The starting design is a 69-residue helical minibinder against the phenylacetic acid degradation protein PaaN, a ring-opening aldehyde dehydrogenase from Ignavibacteria. All structures and binding outcomes here are computed, not measured.

Target: MNSEIDDLINKIDRLKENTIPVWGTMTSQKMVEHLVNTFRVSSGKLEIQCFTEERKLPTLKRFLMSDRPLPREFKSPANELIPQGYQFQTIDIAKSNLLNEVEDYYKYFEQNPDSIIMNPTFGELNKEEWKRFHIKHLTHHLTQFGLLP

Starting design: MESYLEAFERYLEEGSSDEAFAALIFFLIYYSDDPEISPEVREKFREMAREALPDFIEDDEELEAFLEQ

Here is the predicted structure of the unmutated complex.
Amino acid sequence: MNSEIDDLINKIDRLKENTIPVWGTMTSQKMVEHLVNTFRVSSGKLEIQCFTEERKLPTLKRFLMSDRPLPREFKSPANELIPQGYQFQTIDIAKSNLLNEVEDYYKYFEQNPDSIIMNPTFGELNKEEWKRFHIKHLTHHLTQFGLLP
Amino acid sequence: MESYLEAFERYLEEGSSDEAFAALIFFLIYYSDDPEISPEVREKFREMAREALPDFIEDDEELEAFLEQ
Repeated sequence: MNSEIDDLINKIDRLKENTIPVWGTMTSQKMVEHLVNTFRVSSGKLEIQCFTEERKLPTLKRFLMSDRPLPREFKSPANELIPQGYQFQTIDIAKSNLLNEVEDYYKYFEQNPDSIIMNPTFGELNKEEWKRFHIKHLTHHLTQFGLLP
Repeated sequence: MESYLEAFERYLEEGSSDEAFAALIFFLIYYSDDPEISPEVREKFREMAREALPDFIEDDEELEAFLEQ
């Protein structure tokens, strides 16, 4: 179990349906559902292509392994492929599903420690690179919704 | 119209160097050829890249490949 990811995930308990993000137009429930899908990608349940030019991937991987945060207000080209509308009836159901997908992600890499899975921005990532991605990605969206400074 | 570049300019004035650097990297990857970007903003990003990237990308071949955009 990754305690750093768990600590970040636990902050979502305070997220309210009507919380206004500090930037962008994403609703609270869309943010939670986006995280659900991202963990499903990292556990091999959702296949996705990478939208970054291959020659740029070494630099992005260097950035990923650094301590630098994801930039605020960035619109990734991959975000345009996220389905419109809600997957779950309520934000509480979405939160419950997020907890399940985080656990499935942990089990996946416990059982498949050498697995390589495609990330839509950073390319093919191993177990440690996915952990660093989830930490940056969670930090980014928690900050977006005022759950981190 | 608020854009990634307007957010980047706020980072330059208010943010840490780490936030500005991250914005520069992602700008150069995804937005450097966007026709909505003014020549003045484009040159500002290019000037920052010339100062910051050599310290981050120490491999000369990687740096040249990255800057060809």

The binder's second helix lays A22, F26 and I29 across a nonpolar patch formed by target L60, F63, P71 and F74. Its first helix meets the target loop at R72 and E73, while its C-terminal part follows the target helix carrying R55, K56, T59 and R62.

The first trial combines Y4N, Y11N, A22S and I29V, which together likely favor complex formation. In the first helix, N4 hydrogen-bonds to the backbone of target K75, and N11 keeps tyrosine's bond to the R72 backbone while also reaching P71. In the second, S22 adds a hydrogen bond to the target's P69 backbone, and V29 retains the contacts with K56 and L60. Small polar side chains may suit this loop's exposed backbone, though no edit is isolated. All four are carried forward.

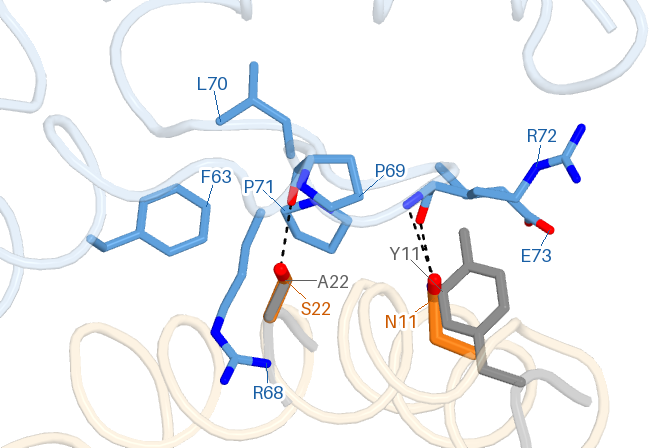
A22S and Y11N near target F63, P69, P71 and R72, with old side chains in gray, new ones in orange and target residues in blue. In every panel, a dashed line is a polar contact in that particular model; the text follows the consensus of the predictions, so the two can differ.

In the D59Y variant, binding is predicted to be far stronger than in the best design so far. The aspartate, in a binder loop, has no lasting contact, and the tyrosine only grazes target R62. Elsewhere, binder I25 gains target F63 and binder D33 pairs with target K56. The tyrosine's own contact cannot explain so large a gain, which may be indirect. The edit is kept.

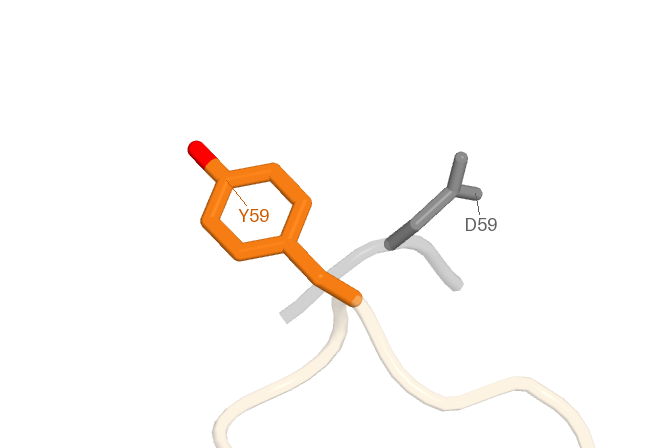
D59Y, with no target residue near enough to draw.

The combination S22V, F26L and Y30H is predicted to be highly unfavorable, and no reliable binding arrangement emerges. It removes the serine hydroxyl near target P69, the ring spanning the nonpolar patch, and the tyrosine bonded to target T52. Any of these second-helix losses could be responsible, and the set is dropped.

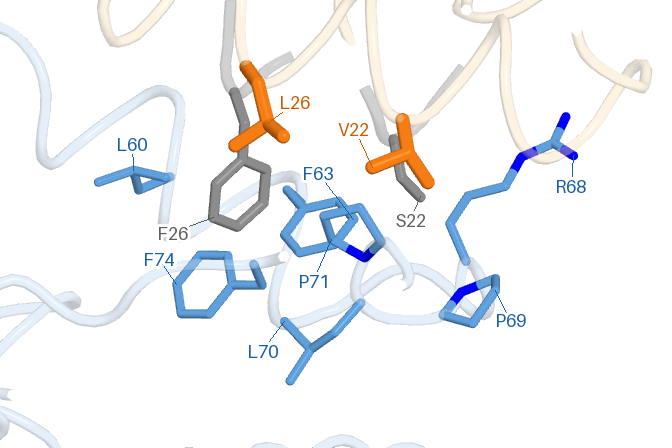
F26L and S22V beside target L60, F63, P69, P71 and F74.

Y30F with D60K likely favors complex formation. F30 still rests against target T52 but loses the hydrogen bond, and K60, in the fourth helix, gives up aspartate's links to target T59 and R62. Binder Y59 now lies against those same target residues, which may compensate. Both edits are retained.

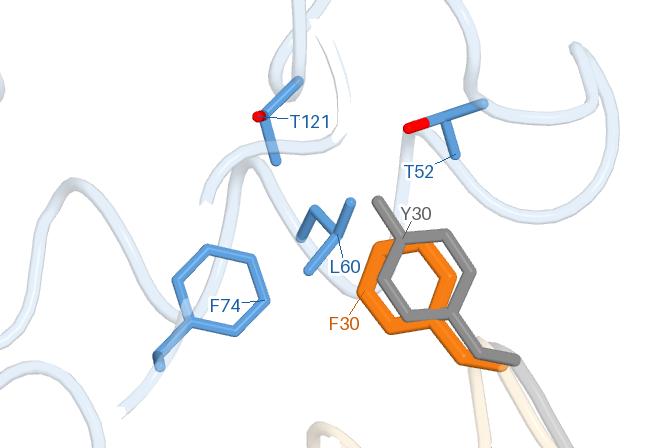
Y30F among target T52, L60, F74 and T121.

With R10F and E58M, modelled binding is weaker than in the best design so far. F10 only brushes target E73, with which the arginine formed a salt bridge, while M58 keeps its backbone hydrogen bond to target R62. The lost charge pair is a plausible cause, although the edits are not separated. Neither is kept.

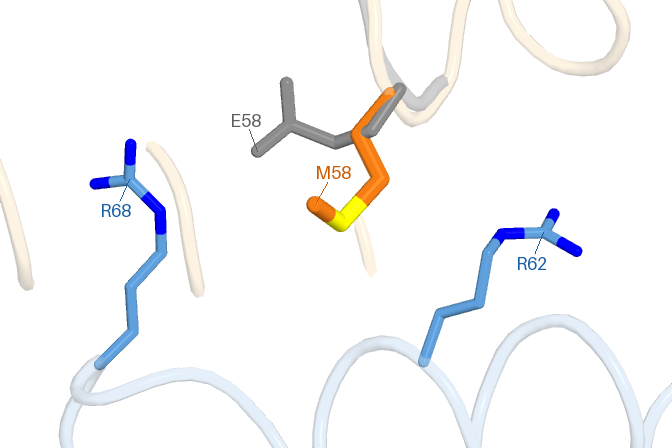
E58M beside target R62 and R68.

E62D is predicted to be neutral for binding. The shorter acid in the fourth helix preserves the hydrogen bond to target T59 and the salt bridge with R62, suggesting that the carboxylate matters more than its reach. Glutamate stays.

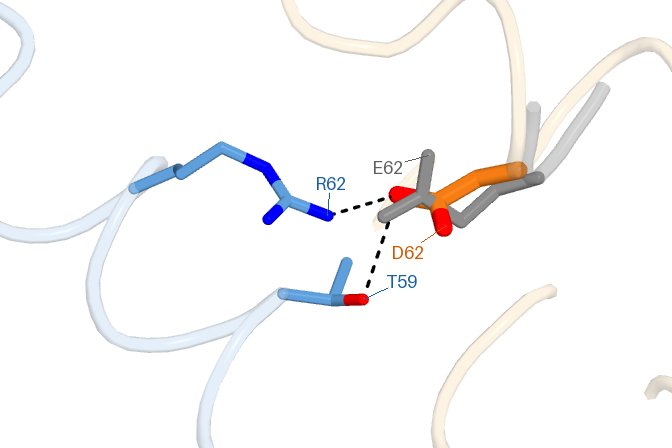
E62D beside target T59 and R62.

F8L, L28I and S32K together likely leave complex formation about unchanged. L8 covers target P71 and F74 as phenylalanine did, while I28 and K32 sit clear of the target. Binder F30 gains target L60 and F74, perhaps offsetting the loss of binder D33's salt bridge with target K56. The set is not adopted.

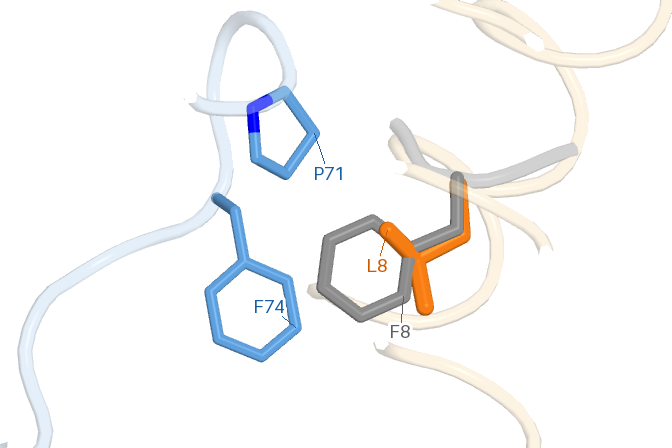
F8L against target P71 and F74.

In the variant with E2Y, N11F, F30Q and E62H, predicted binding is much weaker. Y2 leaves the target, F11 loses the hydrogen bond to the target's R72 backbone, and H62 loses its bonds to target T59 and R62. Q30 gains a hydrogen bond to target T52, but the lost polar links probably outweigh it. All are discarded.

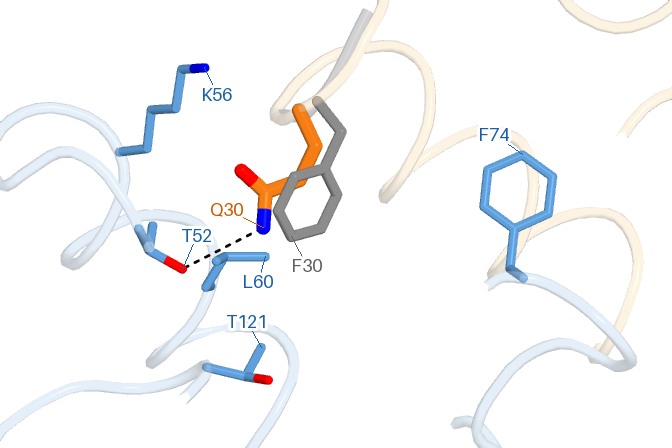
F30Q among target T52, K56, L60 and F74.

Y31L is predicted to be unfavorable for binding. Neither side chain holds a persistent contact from this second-helix position, though binder D18 loses its salt bridge with target R68. Direct contacts do not explain the result, and tyrosine remains.

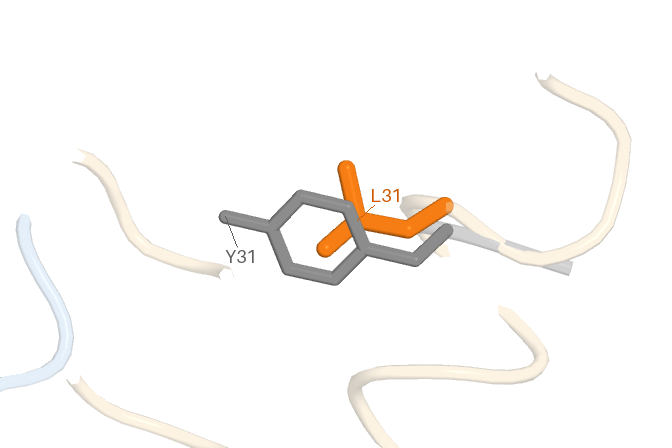
Y31L, with no target residue close enough to show.

E2D, F8M, A23L and D33N together likely disfavor complex formation strongly. L23 gains contact with target P71 and F74, but M8 scarcely reaches F74 and D2 loses a backbone hydrogen bond to target K75. Uncharged N33 forfeits the salt bridges with target R55 and K56. These losses may outweigh the added packing, and the set is rejected.

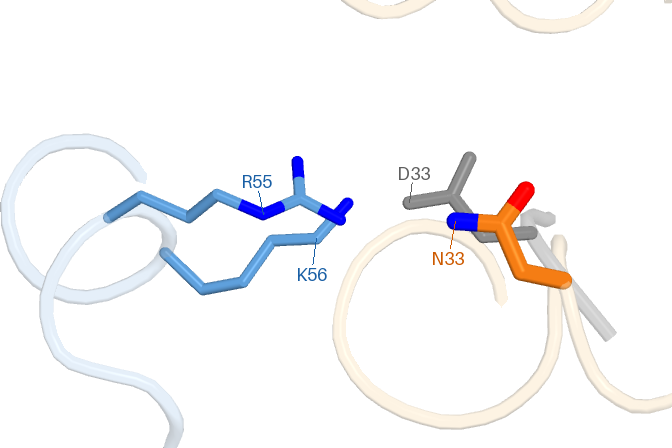
D33N beside target R55 and K56.

With A7E, V29Y and E62N, binding is expected to be far weaker, and the binder cannot be placed with confidence. E7 puts an acid where alanine touched target E73, Y29 adds bulk where valine fitted against target K56, T59 and L60, and N62 removes the charge facing target R62. Repulsion, crowding or the missing charge could each contribute. None is kept.

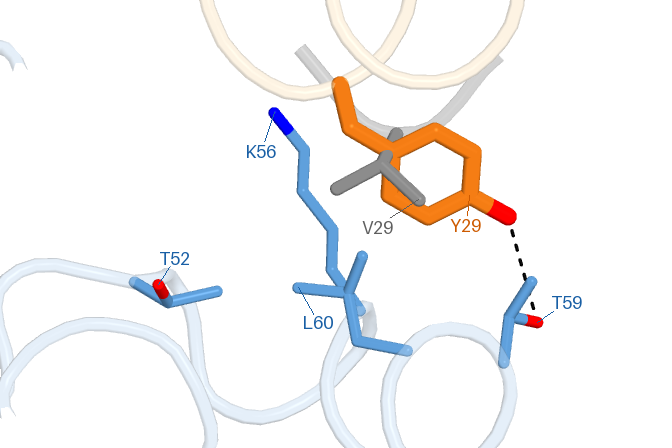
V29Y among target T52, K56, T59 and L60.

The set F8L, F21I and F56L is predicted to be favorable for binding. L8 still covers target P71 and F74, I21 stays against R68, and L56 only skims that arginine. Binder V29 gains a backbone hydrogen bond to target K56, and binder F30 settles on target L60 and F74. Smaller side chains may let the helices seat better, but F8L and the same F30 contacts also appeared in a neutral variant, so the cause is uncertain. All three are carried forward.

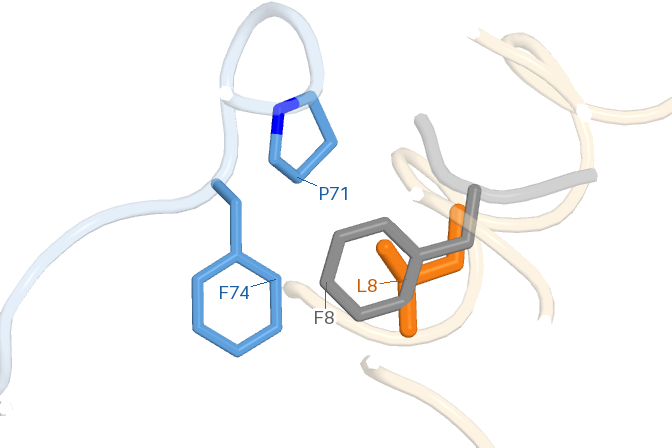
F8L next to target P71 and F74.

N11H likely disfavors complex formation. Histidine keeps the hydrogen bond to the target's R72 backbone but, like tyrosine and phenylalanine at this position, misses P71. The more compact asparagine seems to fit this loop better and is retained.

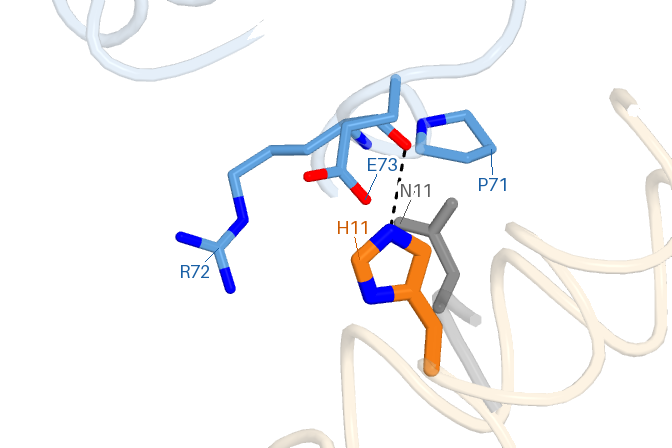
N11H beside target P71, R72 and E73.

In the variant with A7N, S22L, V29T and Y59E, predicted binding is far weaker, with no dependable placement on the target. L22 adds bulk and lacks the hydroxyl near target P69, while N7 and T29 bring polar groups to snug contacts. E59 removes a ring that now lies along target T59 and R62 and hydrogen-bonds to the F63 backbone. The causes cannot be separated, and the set is dropped.

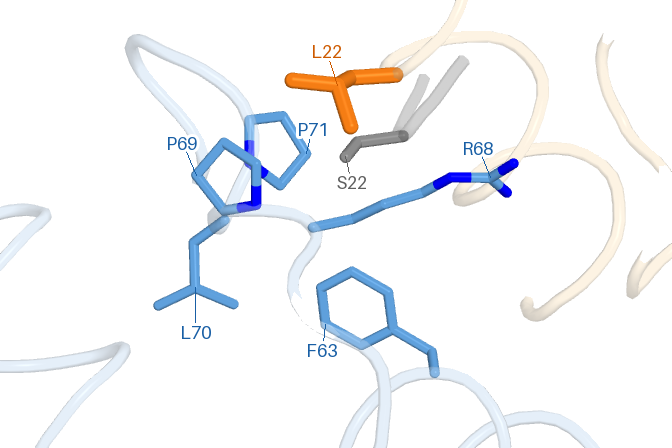
S22L near target F63, R68, P69 and P71.

S32K alone is predicted to be neutral for binding. Neither serine nor lysine engages the target from this loop position, which may explain the tolerance. Serine stays.

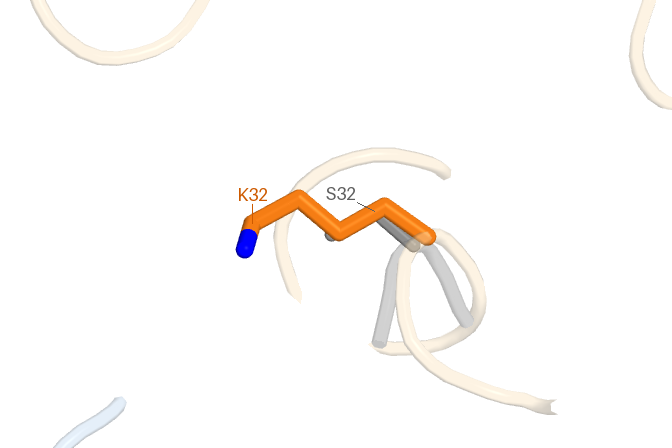
S32K, with no target residue in drawing range.

D18I, F30N, Y59D and E62Q together likely disfavor complex formation by a wide margin, and the binder shifts on the target. I18 touches target R68 but cannot form the salt bridge, N30 loses target L60 and only grazes F74, and D59 and Q62 disengage. Losing both charge pairs and aromatic packing probably accounts for this. None is adopted.

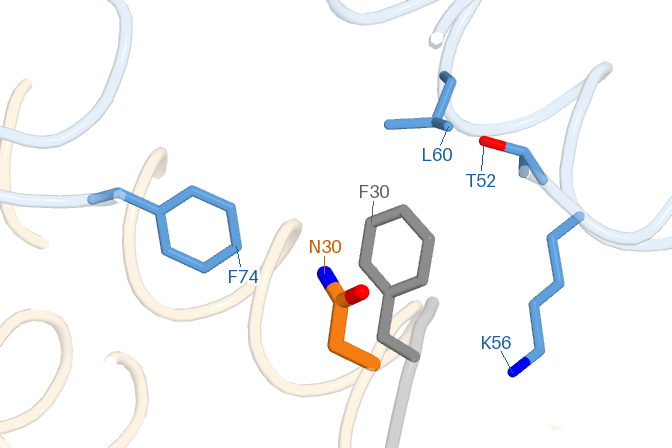
F30N among target T52, K56, L60 and F74.

When E62D is tried on the current best design, modelled binding is again about as strong. Aspartate reproduces glutamate's contacts with target T59 and R62, so either acid appears to serve. Glutamate is kept.

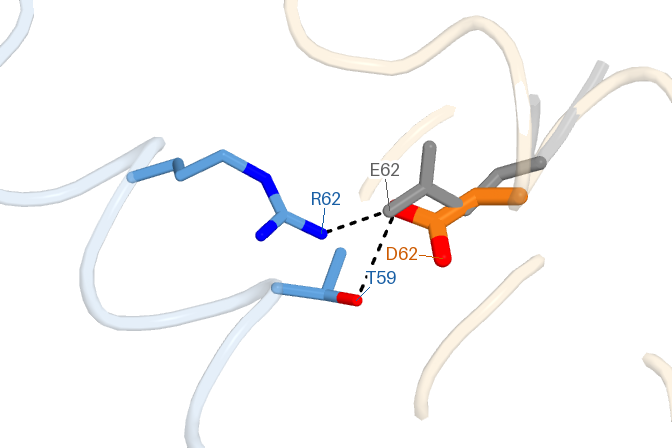
E62D next to target T59 and R62.

The best design overall carries Y4N, F8L, Y11N, F21I, A22S, I29V, Y30F, F56L, D59Y and D60K. It is predicted to bind far better than the start, with a confidently modelled interface.

Final design: MESNLEALERNLEEGSSDEAISALIFFLVFYSDDPEISPEVREKFREMAREALPDLIEYKEELEAFLEQ

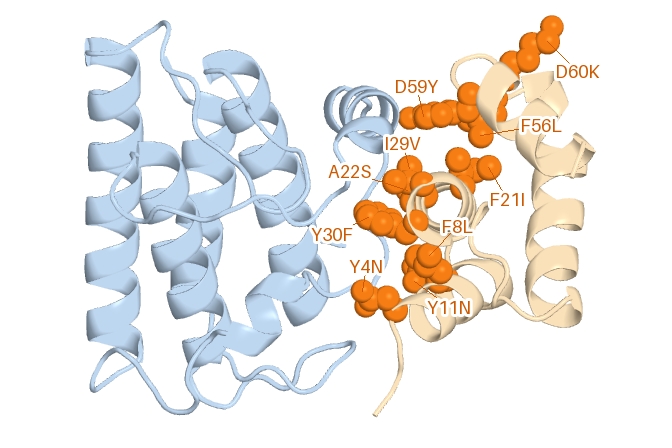
The final complex, with the target in pale blue, the binder in pale orange and side chains that differ from the start as orange spheres.

The predictions favor a nonpolar center, with binder L8, I25, F26, V29 and F30 covering target L60, F63, P71 and F74. Along the target loop they favor small polar side chains, N4, N11 and S22, that hydrogen-bond to its backbone. Around the rim they favor complementary charges: binder R10 opposite target E73, D18 and E58 opposite R68, E19 opposite R72, D33 opposite R55 and K56, and either acid at binder position 62 opposite target R62. Single edits support tyrosine at binder positions 31 and 59 and asparagine over histidine at 11. On the weaker evidence of combined edits, the predictions argue against extra bulk at binder positions 22 and 29, histidine or an amide at 30, and neutralizing the rim's charge pairs.